# Editing a minibinder against Paracoccus chorismate mutase

Target, chorismate mutase from Paracoccus (possibly one domain of it): MTDPAPNPAPHPACGPASALPTPDEIARLPDMTALRVAMDGVDRELARLLGVRSRIVDRAAQIKAAAGLPARIDARVEQVAANARRNALAAGYDPDLAETLWRVMMDHFIRQEARVLGETDDC

Starting binder, 67 residues: SSPRKEKIFELFKEFALEKVRKDNSDMSEAWIEKVLEMYAKEFREVLNKQPDNLSKDEYIKIMMAFF

Folding the sequences together gives this model.
Amino acid sequence: MTDPAPNPAPHPACGPASALPTPDEIARLPDMTALRVAMDGVDRELARLLGVRSRIVDRAAQIKAAAGLPARIDARVEQVAANARRNALAAGYDPDLAETLWRVMMDHFIRQEARVLGETDDC
Amino acid sequence: SSPRKEKIFELFKEFALEKVRKDNSDMSEAWIEKVLEMYAKEFREVLNKQPDNLSKDEYIKIMMAFF
């Protein structure tokens, strides 16, 4: 069987997606060494995306400060958690895991925003 | 609350209803109602802290930043 050579990434902004294994490539991983290399690549892309999300959160804090909004809006927390579950179903992984991950992340970033906004001055 | 703040609060509730239902059409009515109650309570608290003399456009900016 001949695999076609992967085309160069069609755009630099899309380059990391072309490095992610397809389902067929995952099914053909020959050993744990190759599997761990593939997993490390996936983990680097996850880290890159979380970095993008962190910068969006930083911008959200600036907008909240200008509008006099609190760091935590519980209604938004519930909607973001529901959306994380929805996105997990669409991506093919466990929505319970997604909700756990997103609530941990949201709690972390909300505490970070609260420090910037001066809401946790007590300690 | 001022009459303008009350008008903005009613606009907020109408906008939140439309947006929450549109974005979460897969969720139960009970869940949607709970989220809308949370929005109304939290926006009321923010709005009460704002000056009474902001323009309509300034209140709308605050409303839109809430989402």
């Amino acid at each position: 069987m001949t695999d076609p050579a992967p085309n160069p990434a069609p755009h630099p902004a899309c380059g990391p997606a072309s490095a992610l294994p397809t389902p067929d490539e995952i099914a053909r991983l020959p050993d744990m060494t190759a599997l761990r290399v593939a997993m490390d690549g996936v983990d680097r892309e996850l880290a890159r995306l979380l970095g993008v999300r962190s910068r969006i959160v930083d911008r959200a804090a600036q907008i909240k400060a200008a509008a006099g909004l609190p760091a935590r809006i519980d209604a938004r927390v519930e909607q973001v958690a529901a959306n994380a579950r929805r996105n997990a179903l669409a991506a093919g992984y466990d929505p319970d895991l997604a909700e756990t991950l997103w609530r941990v992340m949201m709690d972390h970033f909300i505490r970070q925003e609260a420090r910037v906004l001066g809401e946790t001055d007590d300690c | 609350s001022s009459p303008r703040k009350e008008k903005i609060f009613e606009l907020f509730k109408e906008f939140a209803l439309e947006k929450v239902r549109k974005d979460n059409s897969d969720m139960s009515e009970a869940w949607i109602e709970k989220v809308l109650e949370m929005y109304a309570k939290e926006f009321r608290e923010v709005l009460n802290k704002q000056p009474d003399n902001l323009s309509k456009d300034e209140y709308i900016k605050i409303m839109m930043a809430f989402f």

The site comprised a target loop (G68, L69, P70, R72, I73) and the helical residues on either side: I63 and A67 before it, and D74, A75, R76, E78, Q79, A82 and R86 after it.

In the starting design, the binder's second helix ran along this surface, presenting W31, V35, M38, Y39, E42 and V46. The binder loop carrying N24, D26 and M27 met the end around target A82 and R86. At the other end, I62 and F66 of the binder's third helix covered target A67, L69 and I73.

All structures and outcomes here were computed, and none was measured in a lab.

## Round 1: D23Q, V46M, F66S

With D23Q, V46M and F66S, the binder was predicted to bind less avidly than the starting design. Binder V46 had rested on target L69 and P70, F66 had rested on L69 and I73, and D23 had only grazed R86. The variant could not be placed reliably. Serine may have removed useful nonpolar surface, but its effect was not isolated.

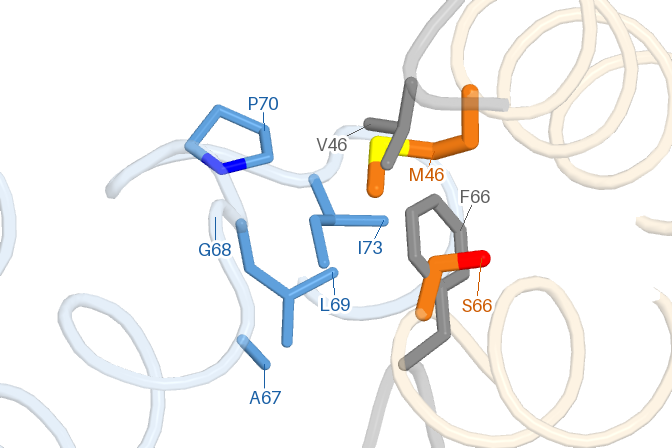
V46M and F66S beside target A67, G68, L69, P70 and I73, with old side chains gray, new ones orange and target residues blue. Only one of the repeated predictions is pictured each time, with dashes for its possible hydrogen bonds; some don't hold up in repeat predictions, and the text doesn't count them.

## Round 2: V20F, M27L, F66L

The V20F, M27L and F66L variant's affinity was estimated to be lower than that of the running best. Binder V20 had brushed target Q79, M27 had leaned on A82, and F66 had covered L69 and I73. All the replacements were hydrophobic, suggesting a problem of size or shape, though no dependable pose emerged to show where.

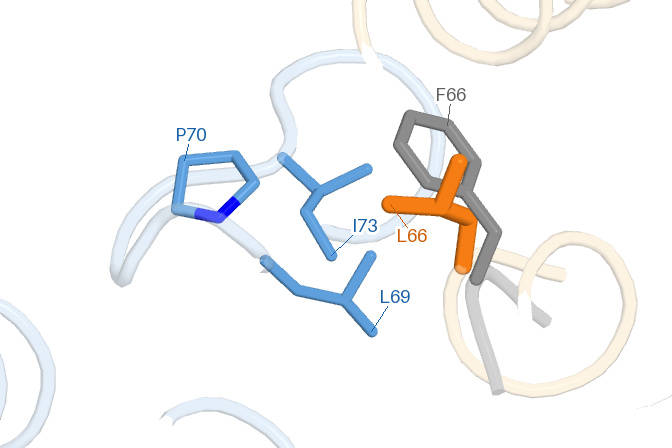
F66L beside target L69, P70 and I73.

## Round 3: V35P, A65F, F67Y

The predicted effect of V35P, A65F and F67Y was much weaker binding, and the binder's placement became uncertain. Binder V35 had sat against target Q79, A65 had skimmed I63, A67 and L69, and F67 had made a backbone hydrogen bond to R76. Proline lacks the amide hydrogen that a helix needs, making V35P a plausible but unproven cause.

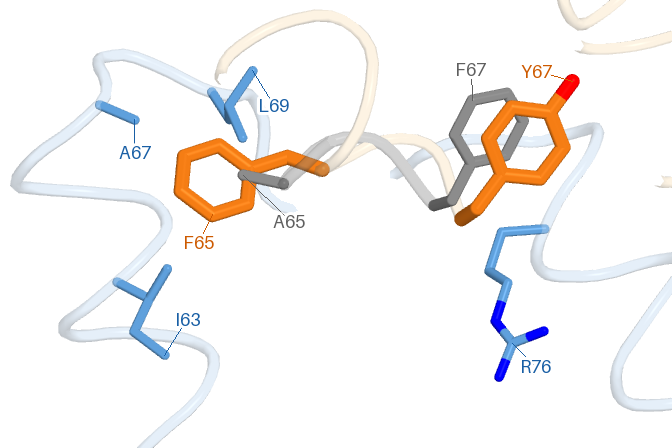
A65F and F67Y with target I63, A67, L69 and R76.

## Round 4: A65L

A65L was annotated as probably neutral for predicted binding. On the binder's third helix, alanine had scarcely reached target I63, A67 and L69, whereas leucine settled against I63 and L69. The added nonpolar contact brought no evident benefit, and the edit was not kept.

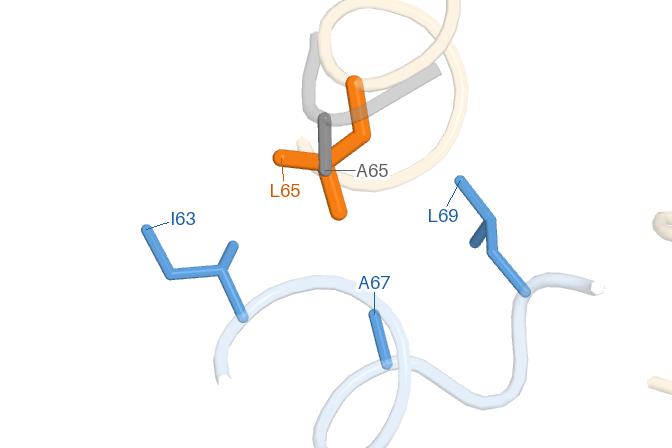
A65L beside target I63, A67 and L69.

## Round 5: E14K, M27E, E42N

When the binder carried E14K, M27E and E42N, its predicted affinity fell. Binder E14 had made no consistent contact, M27 had touched target A82, and E42 had hydrogen-bonded to the backbone of D74 and A75. A charge at 27 might suit alanine poorly, or asparagine at 42 might be too short. Without a trustworthy pose, both remained guesses.

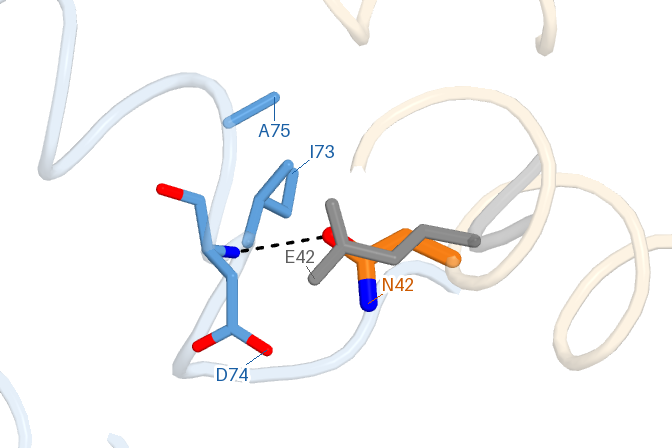
E42N beside target I73, D74 and A75.

## Round 6: F66I

For binding to the target, F66I was computed to be neutral. Isoleucine lay against target L69 and I73 as phenylalanine had, suggesting that this patch did not require an aromatic ring. The running best kept F66.

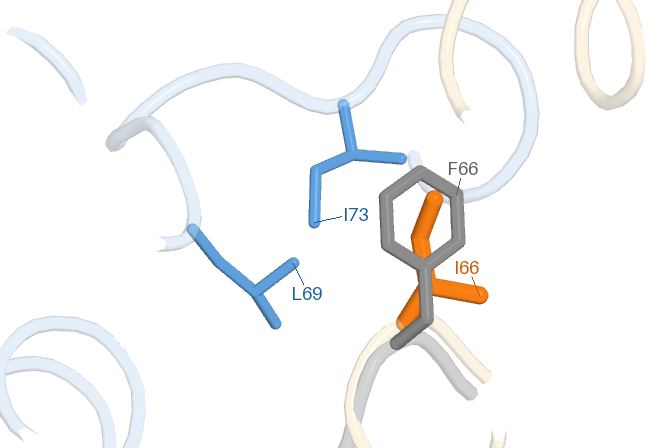
F66I with target L69 and I73.

## Round 7: V20Q, D26Q, W31Y

With V20Q, D26Q and W31Y, the binder was expected to bind far less avidly. Binder V20 had been marginal at target Q79, but D26 had formed a salt bridge with R86, and W31 had spread over E78, Q79 and A82. Losing the charge and shrinking the ring could both have loosened this end, although the modelled complex was too uncertain to tell.

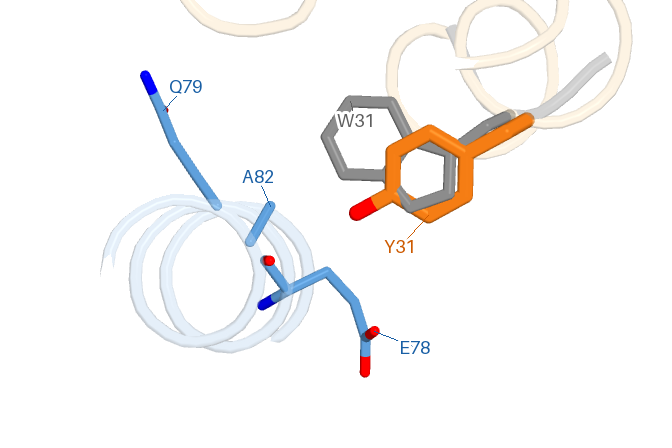
W31Y beside target E78, Q79 and A82.

## Round 8: A65F

The A65F variant's affinity was estimated to be close to that of the running best. The new ring reached target K64, L69, P70 and I73. However, binder F66 left target L69, and target Q79 lost its contact with binder W31 and its hydrogen bond with Y39. Gains and losses apparently cancelled, which also suggested that A65F alone had not caused the drop in round 3.

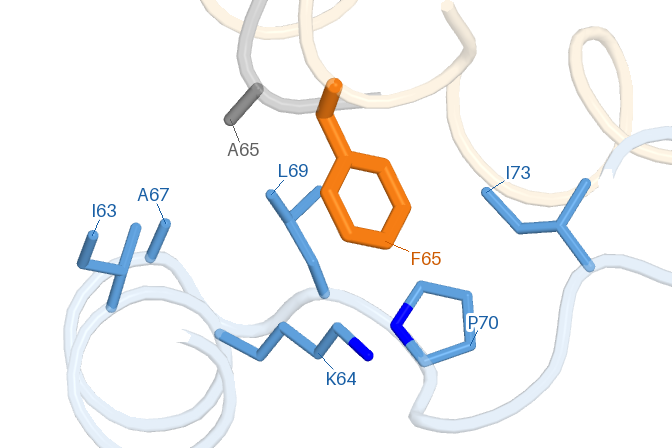
A65F among target I63, K64, A67, L69, P70 and I73.

## Round 9: E42R

The modelled effect of E42R was that binding became neither stronger nor weaker. Glutamate had placed a negative charge near target D74 while bonding to the backbone of D74 and A75. Arginine instead touched target P70 and bonded to the backbone of R72, while binder W31 and Y39 lost their hold on target Q79. Those losses may have offset any relief from repulsion.

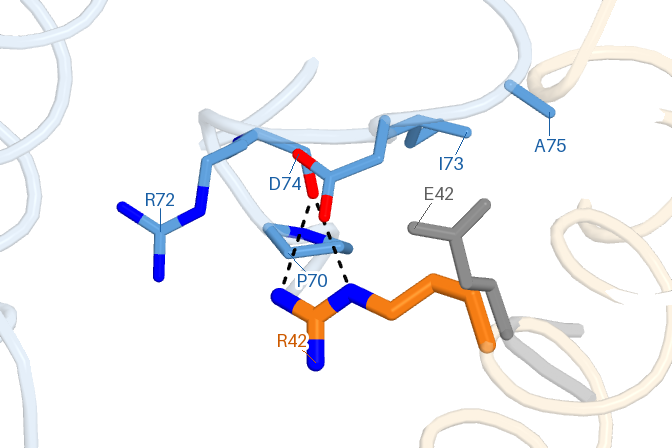
E42R with target P70, R72, I73, D74 and A75.

## Round 10: Q50R

Q50R was noted as a probably neutral change in predicted affinity. From the loop after the binder's second helix, glutamine and arginine alike made only glancing contact with target A67 and G68. The starting design remained the running best.

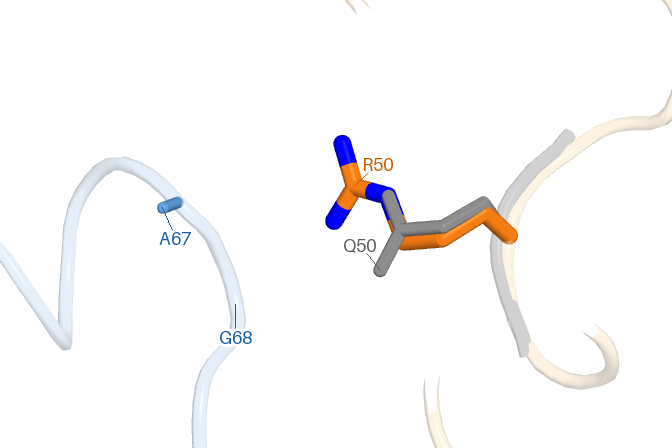
Q50R beside target A67 and G68.

## Round 11: E42Q

When the binder carried E42Q, its predicted affinity rose. Glutamine stayed against target I73 and D74, and its hydrogen bonds went to the backbone of R72 and D74 instead of D74 and A75. Binder V35 also gained contact with target A75. The amide probably helped by keeping glutamate's reach and hydrogen bonding without a negative charge beside D74. E42Q was carried forward.

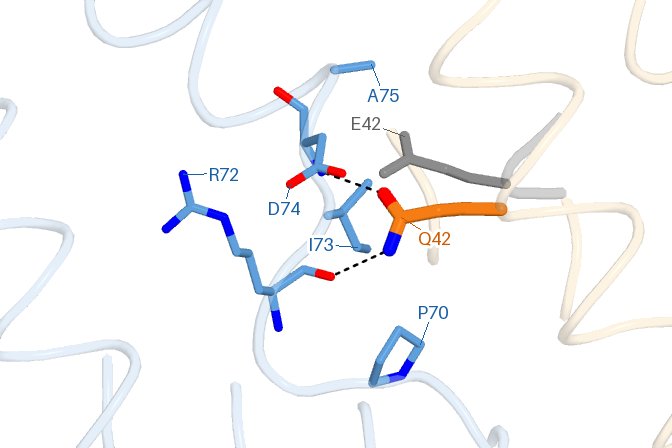
E42Q with target P70, R72, I73, D74 and A75.

## Round 12: D26Y, W31Y, F66E

For binding, D26Y, W31Y and F66E together were predicted to be strongly detrimental, and no reliable pose was found. The edits removed the salt-bridge partner of target R86, shrank the ring over target E78, Q79 and A82, and put a charge where the binder had met L69 and I73. Both ends of the interface may have suffered. As in round 7, the effects at binder positions 26 and 31 could not be separated.

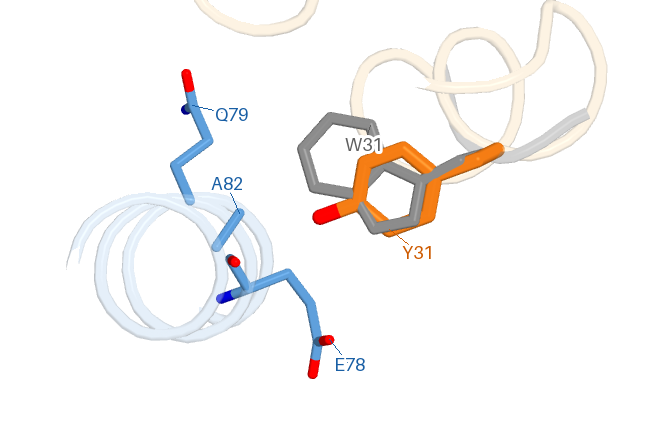
W31Y beside target E78, Q79 and A82, with the variant laid onto the earlier design's pose.

## Round 13: Q42L

With Q42L, the binder was modelled as binding less avidly. Leucine touched target P70 and I73, but its side chain could not hydrogen-bond to the backbone of R72 and D74. Binder V46 also lost target P70, and binder F66 lost I73. Being uncharged therefore seemed insufficient at position 42 without a polar tip.

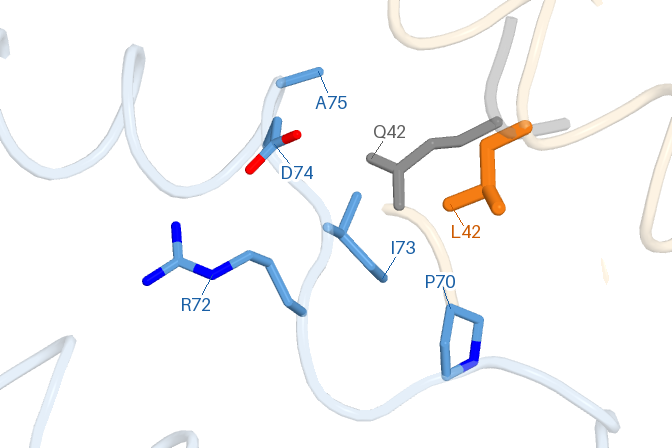
Q42L with target P70, R72, I73, D74 and A75.

## Round 14: V46G

The V46G variant's affinity was estimated to be lower than that of the running best. Valine had rested on target P70, whereas glycine made no lasting contact, and binder Y39 no longer lay against target Q79. Lost nonpolar contact could explain the drop, as could glycine's tendency to destabilize a helix.

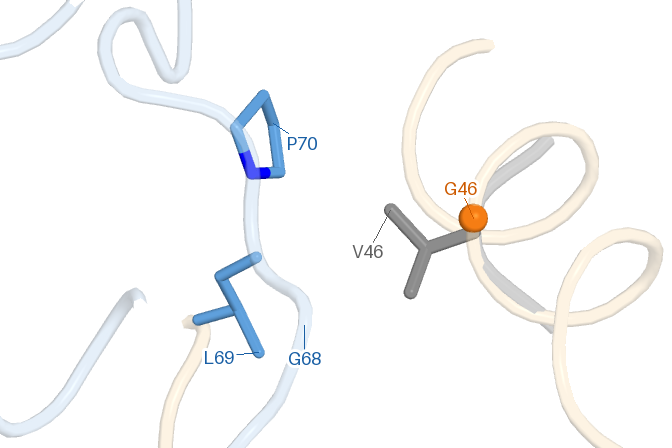
V46G beside target G68, L69 and P70.

## Round 15: M38D

The expected effect of M38D was weaker binding. From the middle of the binder's second helix, methionine had stretched across target D74, A75 and E78. Aspartate hardly reached D74 and A75. It was probably too short, and its charge was likely unwelcome on this acidic patch.

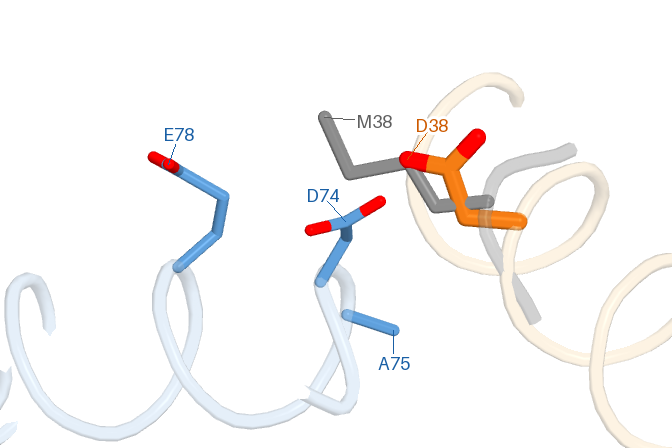
M38D beside target D74, A75 and E78.

## Round 16: Y39S, Q42E, F66Y

The Y39S, Q42E and F66Y variant was annotated as a much poorer binder by prediction. Binder Y39 had contacted target A75 and hydrogen-bonded to Q79, but serine only brushed A75. Glutamate restored the like charge near target D74, while Y66 retained contact with L69 and I73. Binder N24 also lost its bond to target Q79, and V35 lost A75. The contacts pointed toward positions 39 and 42, without isolating either.

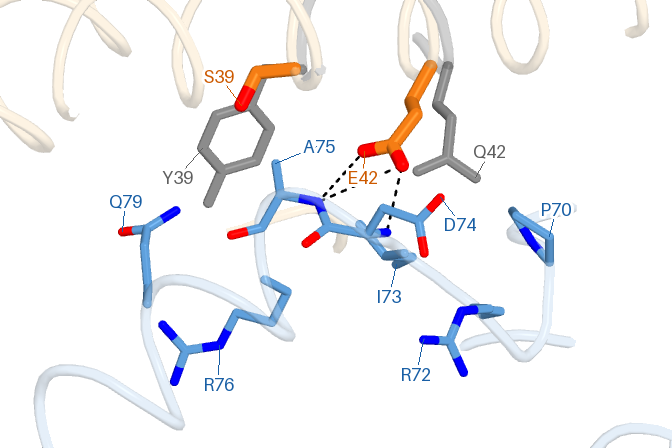
Q42E and Y39S with target P70, R72, I73, D74, A75, R76 and Q79.

## Round 17: A65L

When the running best carried A65L, its computed affinity rose. Alanine had grazed target A67 and L69, and leucine made fuller contact with L69, although binder V46 lost target P70. The same edit had been neutral in round 4, before E42Q, so its value appeared to depend on context in a way the contacts did not explain. A65L was carried forward.

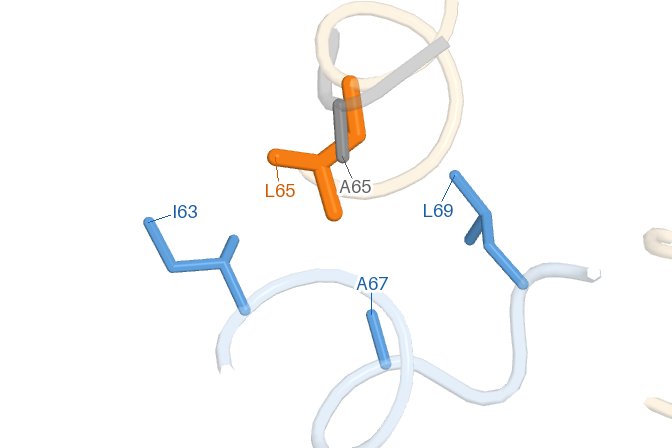
A65L with target I63, A67 and L69.

## Round 18: S1G, Q42E, L54I

For binding, S1G, Q42E and L54I were computed to be highly detrimental. Binder loop positions 1 and 54 had no stable target contact before or after. Glutamate again bonded to the backbone of target D74 and A75, with its charge close to D74. Binder V35 lost target A75, while binder I62 gained L69. Renewed repulsion was the likeliest cause, though indirect effects of the other edits remained possible.

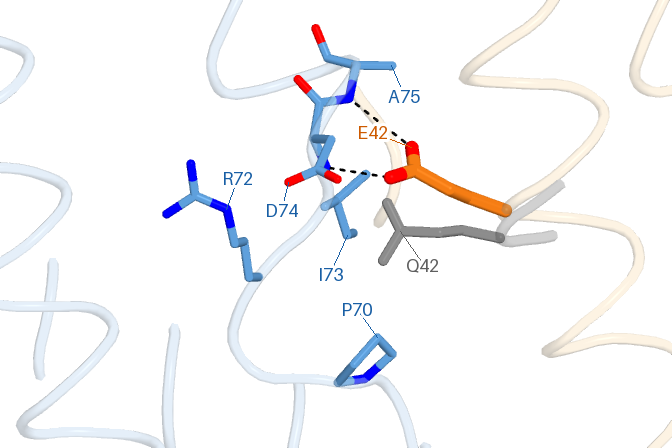
Q42E with target P70, R72, I73, D74 and A75.

## Round 19: Q50K, K56G, F67L

With Q50K, K56G and F67L, the binder was predicted to bind more avidly. Binder Q50 had just reached target A67, and lysine now hydrogen-bonded to its backbone. Binder position 56 still had no steady contact, and L67 brushed target R76 as F67 had.

Elsewhere, binder V46 and F66 gained target P70, binder L65 and F66 lost target L69, and binder K19 came near the like-charged target R76. The new hydrogen bond offered a plausible explanation, but no edit could be credited alone. All three were carried forward.

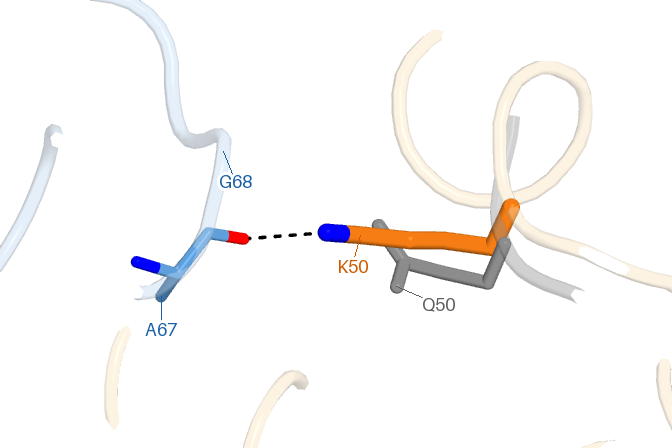
Q50K beside target A67 and G68.

## The final design and what the target wants

The overall best came from round 19 and carried E42Q, Q50K, K56G, A65L and F67L. Its predicted binding was far better than that of the start, and its interface was modelled with confidence.

Final binder: SSPRKEKIFELFKEFALEKVRKDNSDMSEAWIEKVLEMYAKQFREVLNKKPDNLSGDEYIKIMMLFL

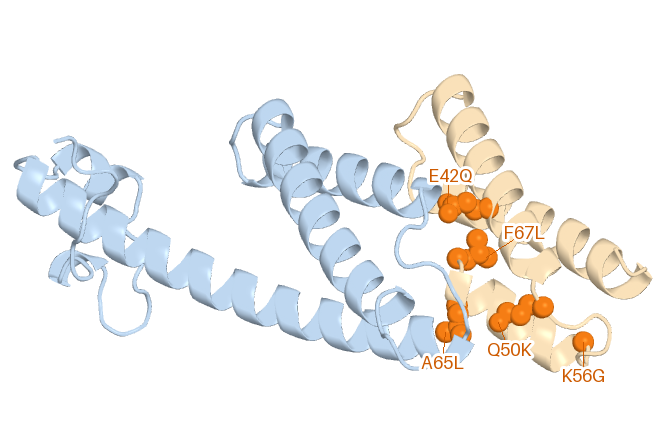
The whole final complex, with the target pale blue, the binder pale orange and side chains that differ from the start as orange spheres.

The predictions favored an interface carried by the binder's second helix. The clearest preference was at position 42, for an uncharged side chain able to hydrogen-bond to the backbone of target R72 and D74. Glutamine outperformed glutamate and leucine, while arginine only matched glutamate. Single edits also supported a long, uncharged M38 over target D74, A75 and E78, and a nonpolar V46 against L69 and P70.

The favored designs kept the binder's aromatic W31 and Y39 and compact V35 around target Q79, polar N24 bonded to Q79 and R86, and acidic D26 paired with R86. That evidence was less direct, because N24 was never edited and the others changed only in groups. Near the target loop, binder position 66 accepted phenylalanine or isoleucine, leucine at 65 helped once Q42 was present, and lysine at 50 belonged to a favorable combination.

The predictions argued against acidic side chains at binder positions 38 and 42, leucine at 42 and glycine at 46. More tentatively, they disfavored proline at 35, a small residue at 39, serine or glutamate at 66, and replacing D26 and W31 together.